# Side-chain recognition between a nanobody and a thioredoxin-like protein

The target is a thioredoxin-like fold domain-containing protein from Pseudomonadota.

Target sequence: MNRRTFVVAGLLVGSMRLPAQAASALEVIYIGGSDCQPCKAWKNKYKAQWLASAEYRQVTWIEVEPPKLKEAYQERFWPGDLKPILDQLPRKSGTPRFLVVLDGKVVANELGVSHWTRIVEVLRKQLA

Starting nanobody, numbered sequentially: QVQLQESGGGLVQAGGSLRLSCAASGSSVSDYVMDWDRQAPGKQRELVATILDDGTIVYADSVKGRFTISRDNAKNTVYLQMNSLKPEDTAVYYCNARSVLPFRRNRFYWGQGTQVTVSS

Backbone model:
């Protein structure tokens, strides 16, 4: 089992590590609200499929989804290390919004359920 | 933090069956999306089967009808029943737990893997 110990990508008790695994710098940020009807529509249509997809498994995914959609761009709901991403956005309104971030830079910004497939297309290009 | 330990791998002839187990500790498997992945020599790791926290199940096309993922919450264990095995199923099989929590990044927790070898 000696060679296999380098395969695991993690840092768990007893370590593992996965060696040489490339750490993905590709992140997808979902911006929504619990009271957002189009957000519910996206979840009903796409979320299970997304969670089961190959693309999901190769990215970091985070949901910024406060109880009220009008709060979705308030800094207090964003993890501190993502505040520079929030600051980059030309508009701080509209949900559901999906961002693709590569190495700290927004490379895709799509608003609305119908534009979700553009996010998947961007991810496929980045992961190819 | 959840820790995962796979077991049940081994050598089996083509057409045979194996059942893999993924025993979890530290957290309940019901709180996670649970996956079985595999990696053959020289190939990328690929998804084999997923069971979502709500019980929804998805299979890779290459294993549909032959493999069955299941979850036993009382034993805190996820299983992969593999029937009609083929040489191309030869791989190290990994169990994976994924958390998706609001305002947090997804986290992936991997087992160490168990070797499955299907001889022709």
């Amino acid at each position: 089992m000696n060679r296999r110990t380098f395969v695991v990508a993690g840092l768990l008790v007893g370590s593992m590590r996965l060696p040489a695994q490339a750490a993905s710098a590709l992140e997808v940020i979902y911006i929504g609200g619990s009271d957002c009807q189009p957000c519910k529509a996206w979840k009903n249509k796409y979320k299970a499929q997304w969670l089961a997809s190959a693309e999901y498994r190769q990215v970091t995914w985070i949901e910024v989804e406060p109880p009220k959609l009008k709060e979705a761009y308030q800094e207090r709901f964003w993890p501190g290390d993502l505040k520079p991403i929030l600051d980059q956005l030309p508009r701080k309104s509209g949900t559901p919004r999906f961002l693709v971030v590569l190495d700290g830079k927004v490379v895709a910004n799509e608003l609305g359920v119908s534009h979700w497939t553009r996010i998947v297309e961007v991810l496929r290009k980045q992961l190819a | 933090q959840v820790q995962l330990q796979e077991s049940g791998g081994g050598l089996v002839q083509a057409g045979g069956s194996l059942r893999l187990s993924c025993a979890a500790s530290g957290s309940s498997v019901s709180d996670y999306v649970m996956d079985w992945d595999r990696q053959a020599p020289g190939k990328q790791r690929e998804l084999v089967a997923t069971i979502l926290d709500d019980g929804t199940i998805v299979y890779a096309d290459s294993v549909k009808g032959r493999f069955t993922i299941s979850r036993d919450n009382a034993k805190n264990t996820v299983y992969l029943q593999m029937n009609s095995l083929k040489p191309e199923d030869t791989a190290v099989y990994y169990c994976n737990a994924r958390s998706v929590l609001p305002f947090r990044r997804n986290r992936f927790y991997w087992g160490q893997g168990t070797q499955v070898t299907v001889s022709s």

All structures and binding effects here are computed predictions, not laboratory measurements.

## 1. R105V and Y109W

The binder's Arg105, in CDR3, forms salt bridges with target Glu27 and Asp81 and rests against Thr60 and Ile62, while Tyr109 has no lasting contact. Modeled together, R105V and Y109W appear to impair binding severely. No reliable pose emerges. Losing the salt bridges is a plausible cause, though the two replacements cannot be separated.

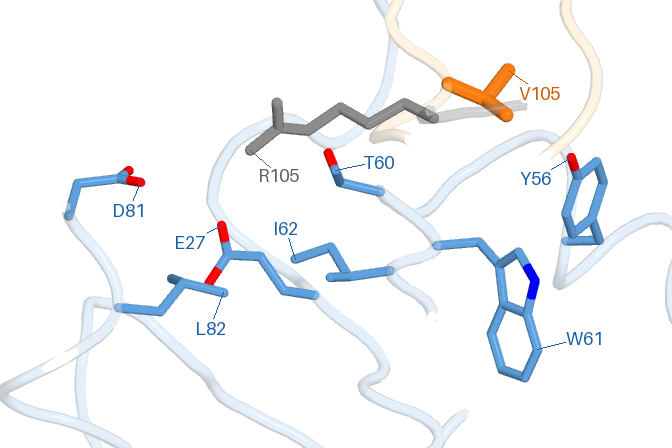
R105V near target Glu27 and Asp81, with the old side chain gray, the new one orange and target residues blue. Only one of the repeated predictions is pictured each time, with dashes for its possible hydrogen bonds; some don't hold up in repeat predictions, and the text doesn't count them.

## 2. L52R

Consider L52R, at a CDR2 leucine lying against the target's helical Ala48 and Leu51. Predicted affinity falls far below the incumbent's, and the binder's placement becomes uncertain. This nonpolar patch probably accommodates a long, charged side chain poorly.

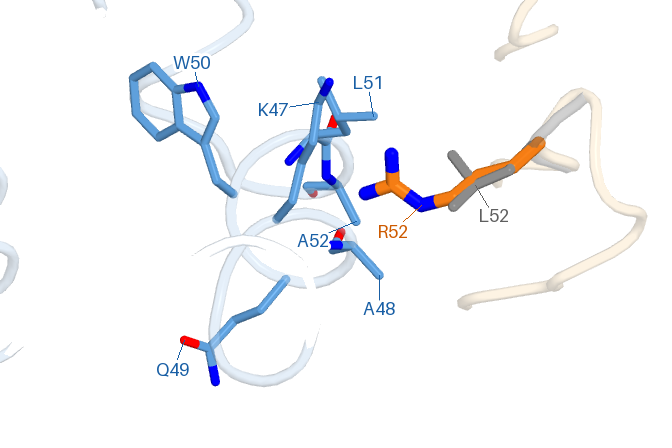
L52R overlaid on the earlier pose, near target Ala48 and Leu51.

## 3. R98W

Arg98 in CDR3 hydrogen-bonds to the backbone of target Leu51 and leans on Tyr56, close to the like-charged Arg57. R98W is expected to make a far inferior binder. No dependable complex results, perhaps because the rigid indole is too bulky here.

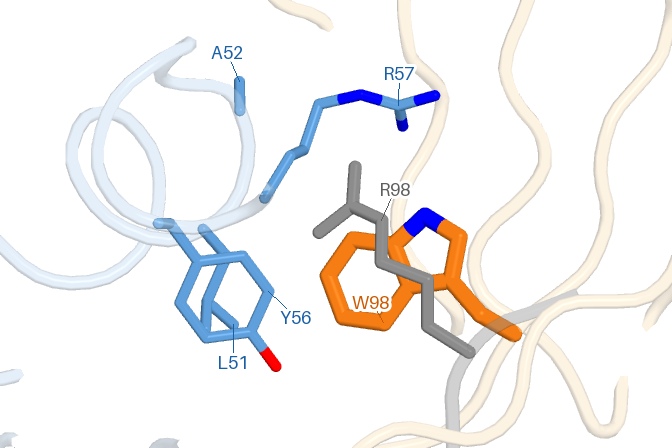
R98W near target Leu51, Tyr56 and Arg57.

## 4. R98F and R104Q

R98F changes the same neighbor of target Tyr56, while R104Q replaces an arginine that only grazes target Trp61, Ile62 and Glu63. In the model, the pair greatly impairs binding and leaves the pose unresolved. A ring may again fit poorly at 98, although Gln104 could contribute.

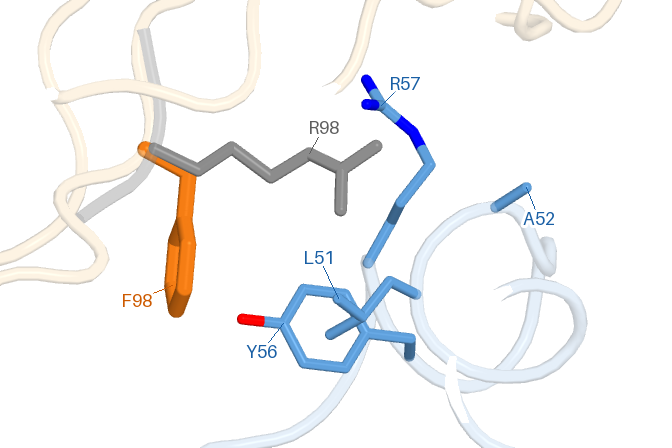
R98F overlaid on the earlier pose, near target Tyr56 and Arg57.

## 5. F103Y

Consider F103Y. Phe103 in CDR3 pairs its backbone with that of target Glu63 and lays its ring against Val64, Glu65, Pro66 and Phe77. Computed affinity is sharply lowered. With no trustworthy pose, the contacts cannot explain why one hydroxyl costs so much in this sequence.

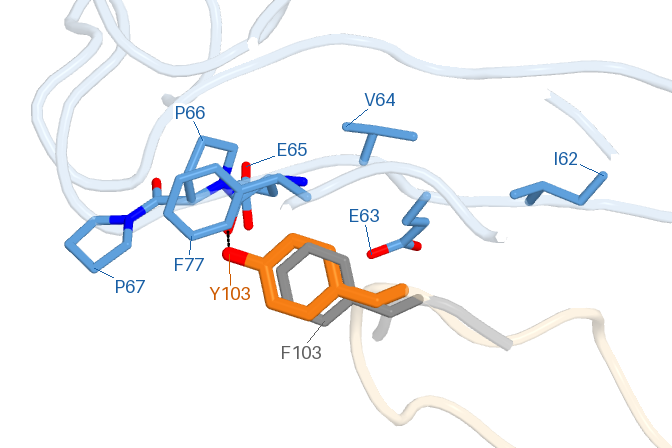
F103Y near target Glu65, Pro66 and Phe77.

## 6. R104K

R104K keeps the positive charge at a position that merely brushes target Trp61, Ile62 and Glu63. It is predicted to make the binder superior, and this variant becomes the incumbent. Lys104 still skims Trp61 and Ile62, so the contacts offer no clear reason for the gain.

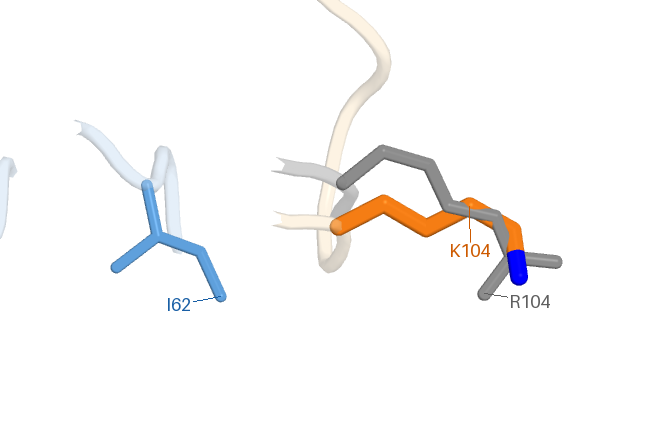
R104K beside target Ile62.

## 7. R98N and F103Y

R98N replaces the arginine beside target Leu51, Tyr56 and Arg57, and F103Y alters the ring against target Val64 through Pro66 and Phe77. Modeled together, they appear to enhance binding greatly, and both carry forward.

Asn98 rests on target Tyr56 and hydrogen-bonds to it. Tyr103 loses Pro66 but adds a hydrogen bond to the Glu65 backbone. The binder's Asp35 now packs against target Arg57 and its Thr50 against Ala52, while its Leu52 leaves Leu51. Removing a positive charge near Arg57 while keeping a polar side chain may help. Since F103Y alone fared badly, its effect evidently depends on the surrounding sequence.

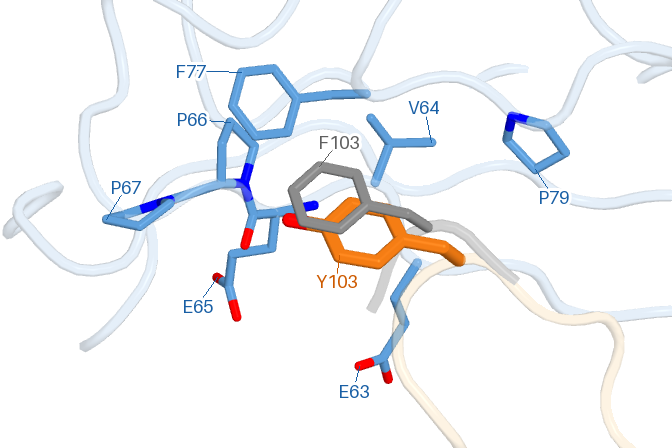
F103Y near target Glu63, Glu65 and Phe77.

## 8. N96L and Y103E

Consider N96L, at a CDR3 position without steady contact, together with Y103E, which removes the ring lying on target Val64, Glu65 and Phe77. Predicted affinity drops steeply, with no settled pose. Glutamate would sacrifice aromatic packing and might be repelled by target Glu63 and Glu65, though Leu96 may share responsibility.

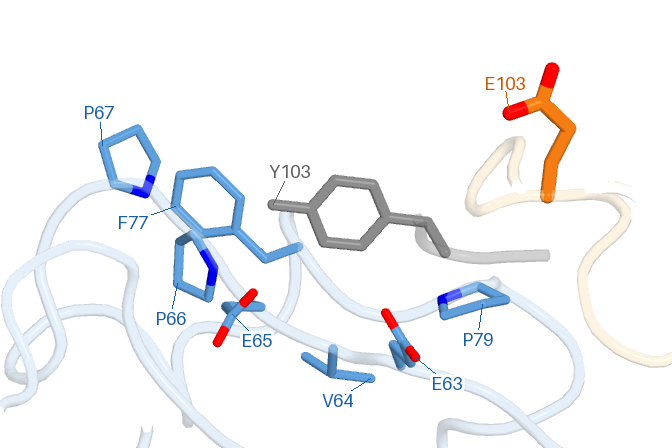
Y103E overlaid on the earlier pose, near target Glu63, Glu65 and Phe77.

## 9. V100I and R107K

In CDR3, Val100 lightly touches target Tyr56, Trp61 and Glu63, and Arg107 has no stable partner. V100I with R107K is expected to make a superior binder, and both enter the incumbent.

Ile100 nestles against target Leu51, Trp61 and Glu63, while Lys107 remains unengaged. The binder's Leu52 regains target Leu51 and its Tyr103 reaches Pro79, but its Thr50 loses packing against Ala52, and its Asn106 against Tyr56 and Thr60. Isoleucine's extra carbon plausibly fills a gap, although neither replacement is tested alone.

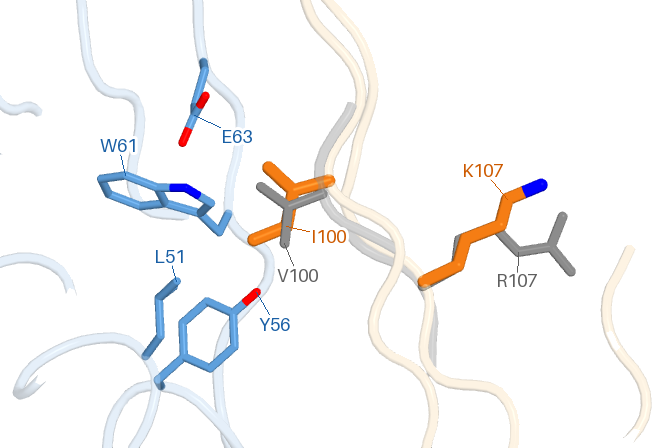
V100I and R107K, with target Leu51, Tyr56, Trp61 and Glu63.

## 10. F108K

Phe108 in CDR3 lies against target Tyr56 and Arg57. When F108K is modeled, binding appears much impaired. Lys108 hydrogen-bonds to the backbone of target Arg57 and Val59, and small packing contacts shift elsewhere. Those bonds probably cannot repay the loss of the ring, especially with a positive charge now near Arg57.

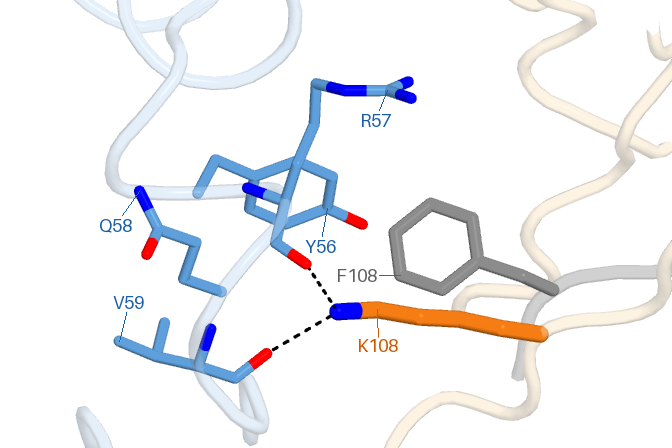
F108K near target Tyr56, Arg57 and Val59.

## 11. N96W and Y103S

Consider N96W, where the asparagine now grazes target Arg57, with Y103S, where the ring contacts target Val64, Glu65, Phe77 and Pro79. Computed affinity is greatly lowered, and no convincing pose remains. Serine is probably too small to cover that surface, and tryptophan may crowd position 96.

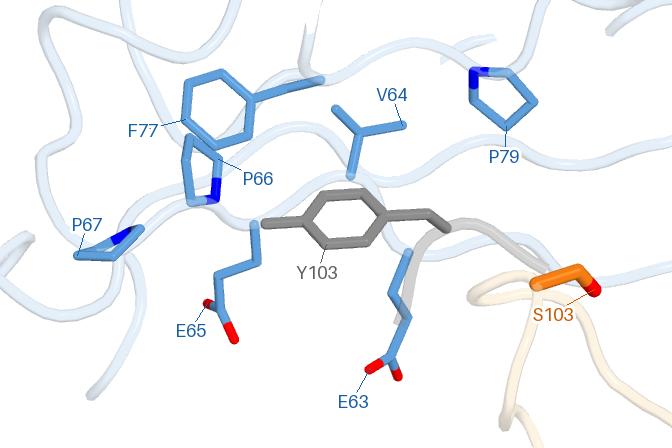
Y103S overlaid on the earlier pose, near target Val64, Phe77 and Pro79.

## 12. Y103F

Y103F restores the original ring where tyrosine hydrogen-bonds to the backbone of target Glu65. The variant is predicted to be on par with the incumbent, which keeps Tyr103. Phe103 gives up that bond and the Pro79 contact but recovers Pro66 and retains backbone pairing with Glu63. The hydroxyl seems dispensable here, which suggests that Asn98 supplied much of the gain in variant 7.

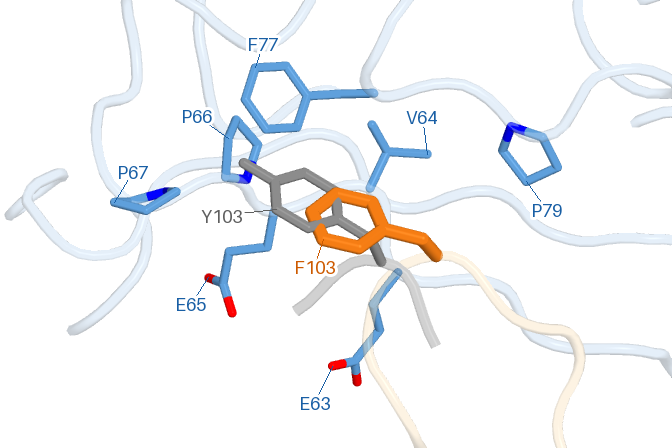
Y103F near target Glu65, Pro66 and Pro79.

## 13. T50Y and N96Y

Thr50 in CDR2 and Asn96 make only glancing contact with target Ala52 and Arg57, respectively. Modeled together, T50Y and N96Y appear to impair binding heavily, leaving no credible pose. Light contact need not mean spare room, and either ring might obstruct the approach to the target's helices.

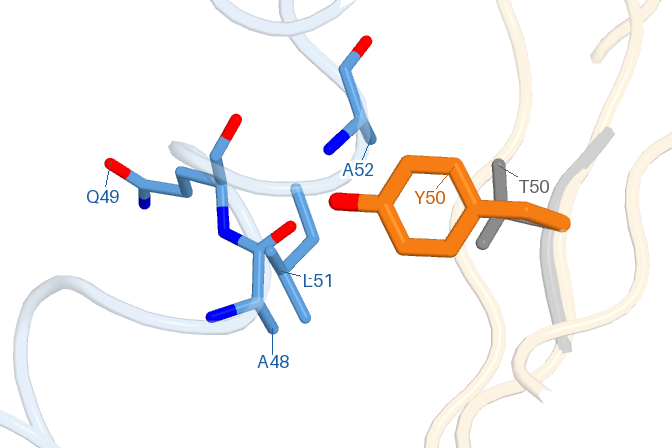
T50Y overlaid on the earlier pose, near target Ala48 and Ala52.

## 14. Y103R and R105S

Consider Y103R with R105S, replacing the ring on target Phe77 and the arginine bridging target Glu27 and Asp81. Predicted affinity is far lower, and the pose is indeterminate. Two anchors change at once, and a new arginine at 103 apparently cannot make up for them.

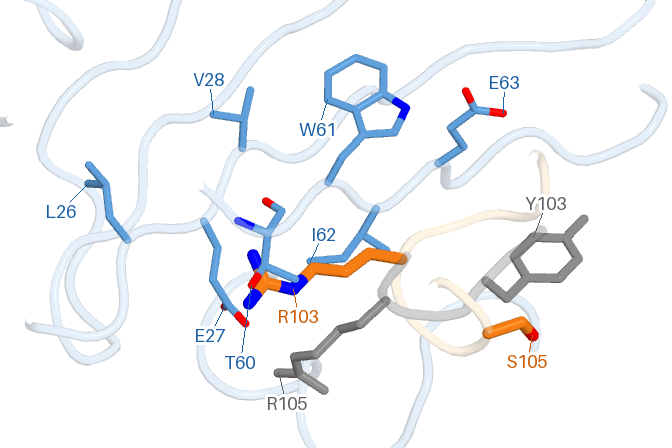
Y103R and R105S overlaid on the earlier pose, with target Glu27, Thr60, Ile62 and Glu63.

## 15. L52H and N98G

Leu52 covers target Ala48 and Leu51, and Asn98 hydrogen-bonds to target Tyr56. L52H with N98G is expected to yield a far inferior binder. No reliable arrangement is found. Histidine brings polarity to a nonpolar patch and glycine removes the bonding side chain, so either could be responsible.

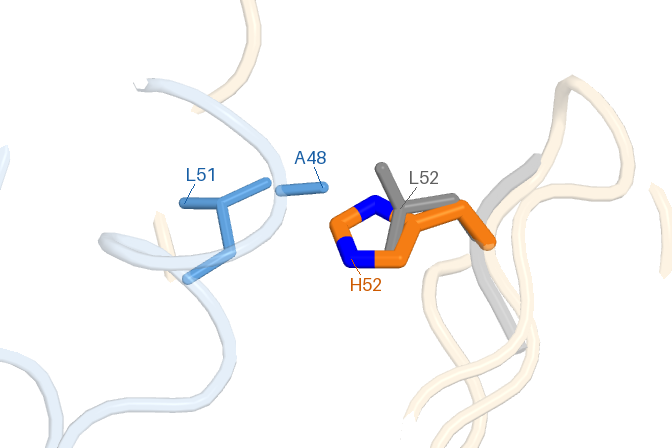
L52H overlaid on the earlier pose, near target Ala48 and Leu51.

## 16. F108Y

F108Y adds a hydroxyl to the ring resting on target Tyr56 and Arg57. In the model, it strongly impairs binding, and the pose becomes doubtful. The site may lack room or a partner for the hydroxyl, but no contacts are available to confirm this.

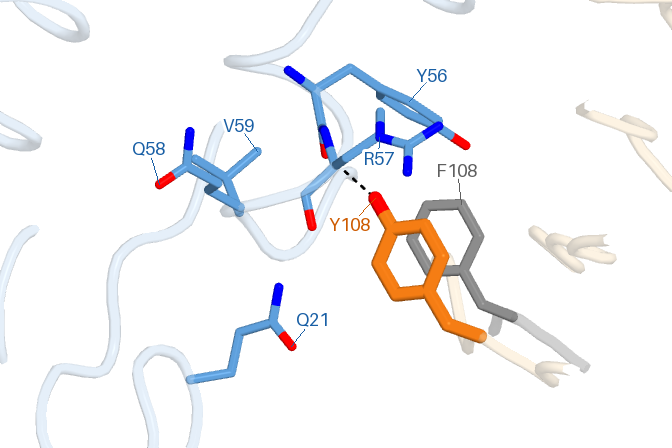
F108Y near target Tyr56 and Arg57.

## 17. N96K and N106I

Consider N96K, at the fringe of target Arg57, with N106I. Asn106 in CDR3 hydrogen-bonds to target Tyr56 and to the Trp61 backbone, the latter through both its side chain and its main chain. Computed affinity is much lowered, with no secure pose. Isoleucine cannot form the side-chain bonds, and Lys96 may also repel Arg57.

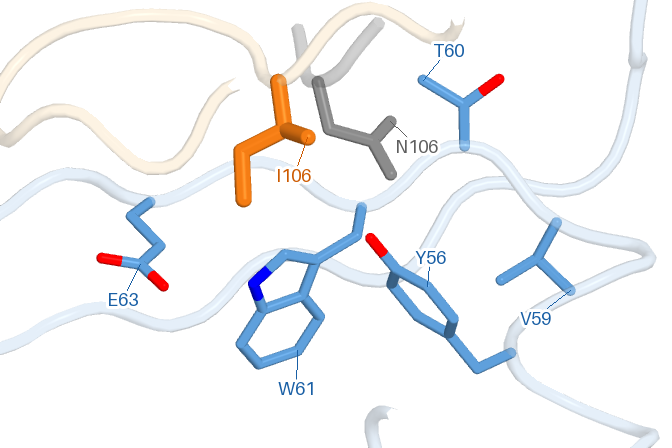
N106I near target Tyr56, Thr60 and Trp61.

## What the target favors

The best design is variant 9, carrying R98N, V100I, F103Y, R104K and R107K. It is predicted to bind far better than the starting nanobody, through a confidently modeled interface.

Final sequence: QVQLQESGGGLVQAGGSLRLSCAASGSSVSDYVMDWDRQAPGKQRELVATILDDGTIVYADSVKGRFTISRDNAKNTVYLQMNSLKPEDTAVYYCNANSILPYKRNKFYWGQGTQVTVSS

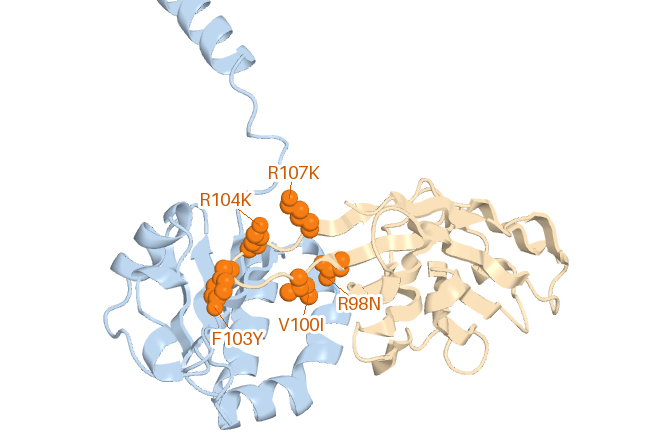
The final complex, with the target pale blue, the binder pale orange and side chains that differ from the start as orange spheres.

The predictions favor a CDR3 whose backbone at 103 and 106 pairs with the target strand at Glu63 and Trp61. They favor an aromatic ring at 103 against target Val64 and Phe77, with phenylalanine and tyrosine comparable in the final background. Asparagines at 98 and 106 hydrogen-bond to target Tyr56, and Phe108 covers Tyr56 and Arg57.

The preferred design meets the target's Ala48, Leu51 and Ala52 with aliphatic side chains: Leu47, Leu52, Val58 and Ile100. Its charges are complementary, with Arg105 meeting target Glu27 and Asp81, and the unvaried Asp35 and Asp37 meeting target Arg57. Lysines at 104 and 107 accompany predicted gains without a clear structural role.

The predictions disfavor arginine at 52, large rings at 98, and lysine or tyrosine at 108. On the weaker evidence of paired replacements, they also discourage nonaromatic residues at 103, loss of Arg105 or Asn106, larger side chains at 50 or 96, and further positive charge near target Arg57.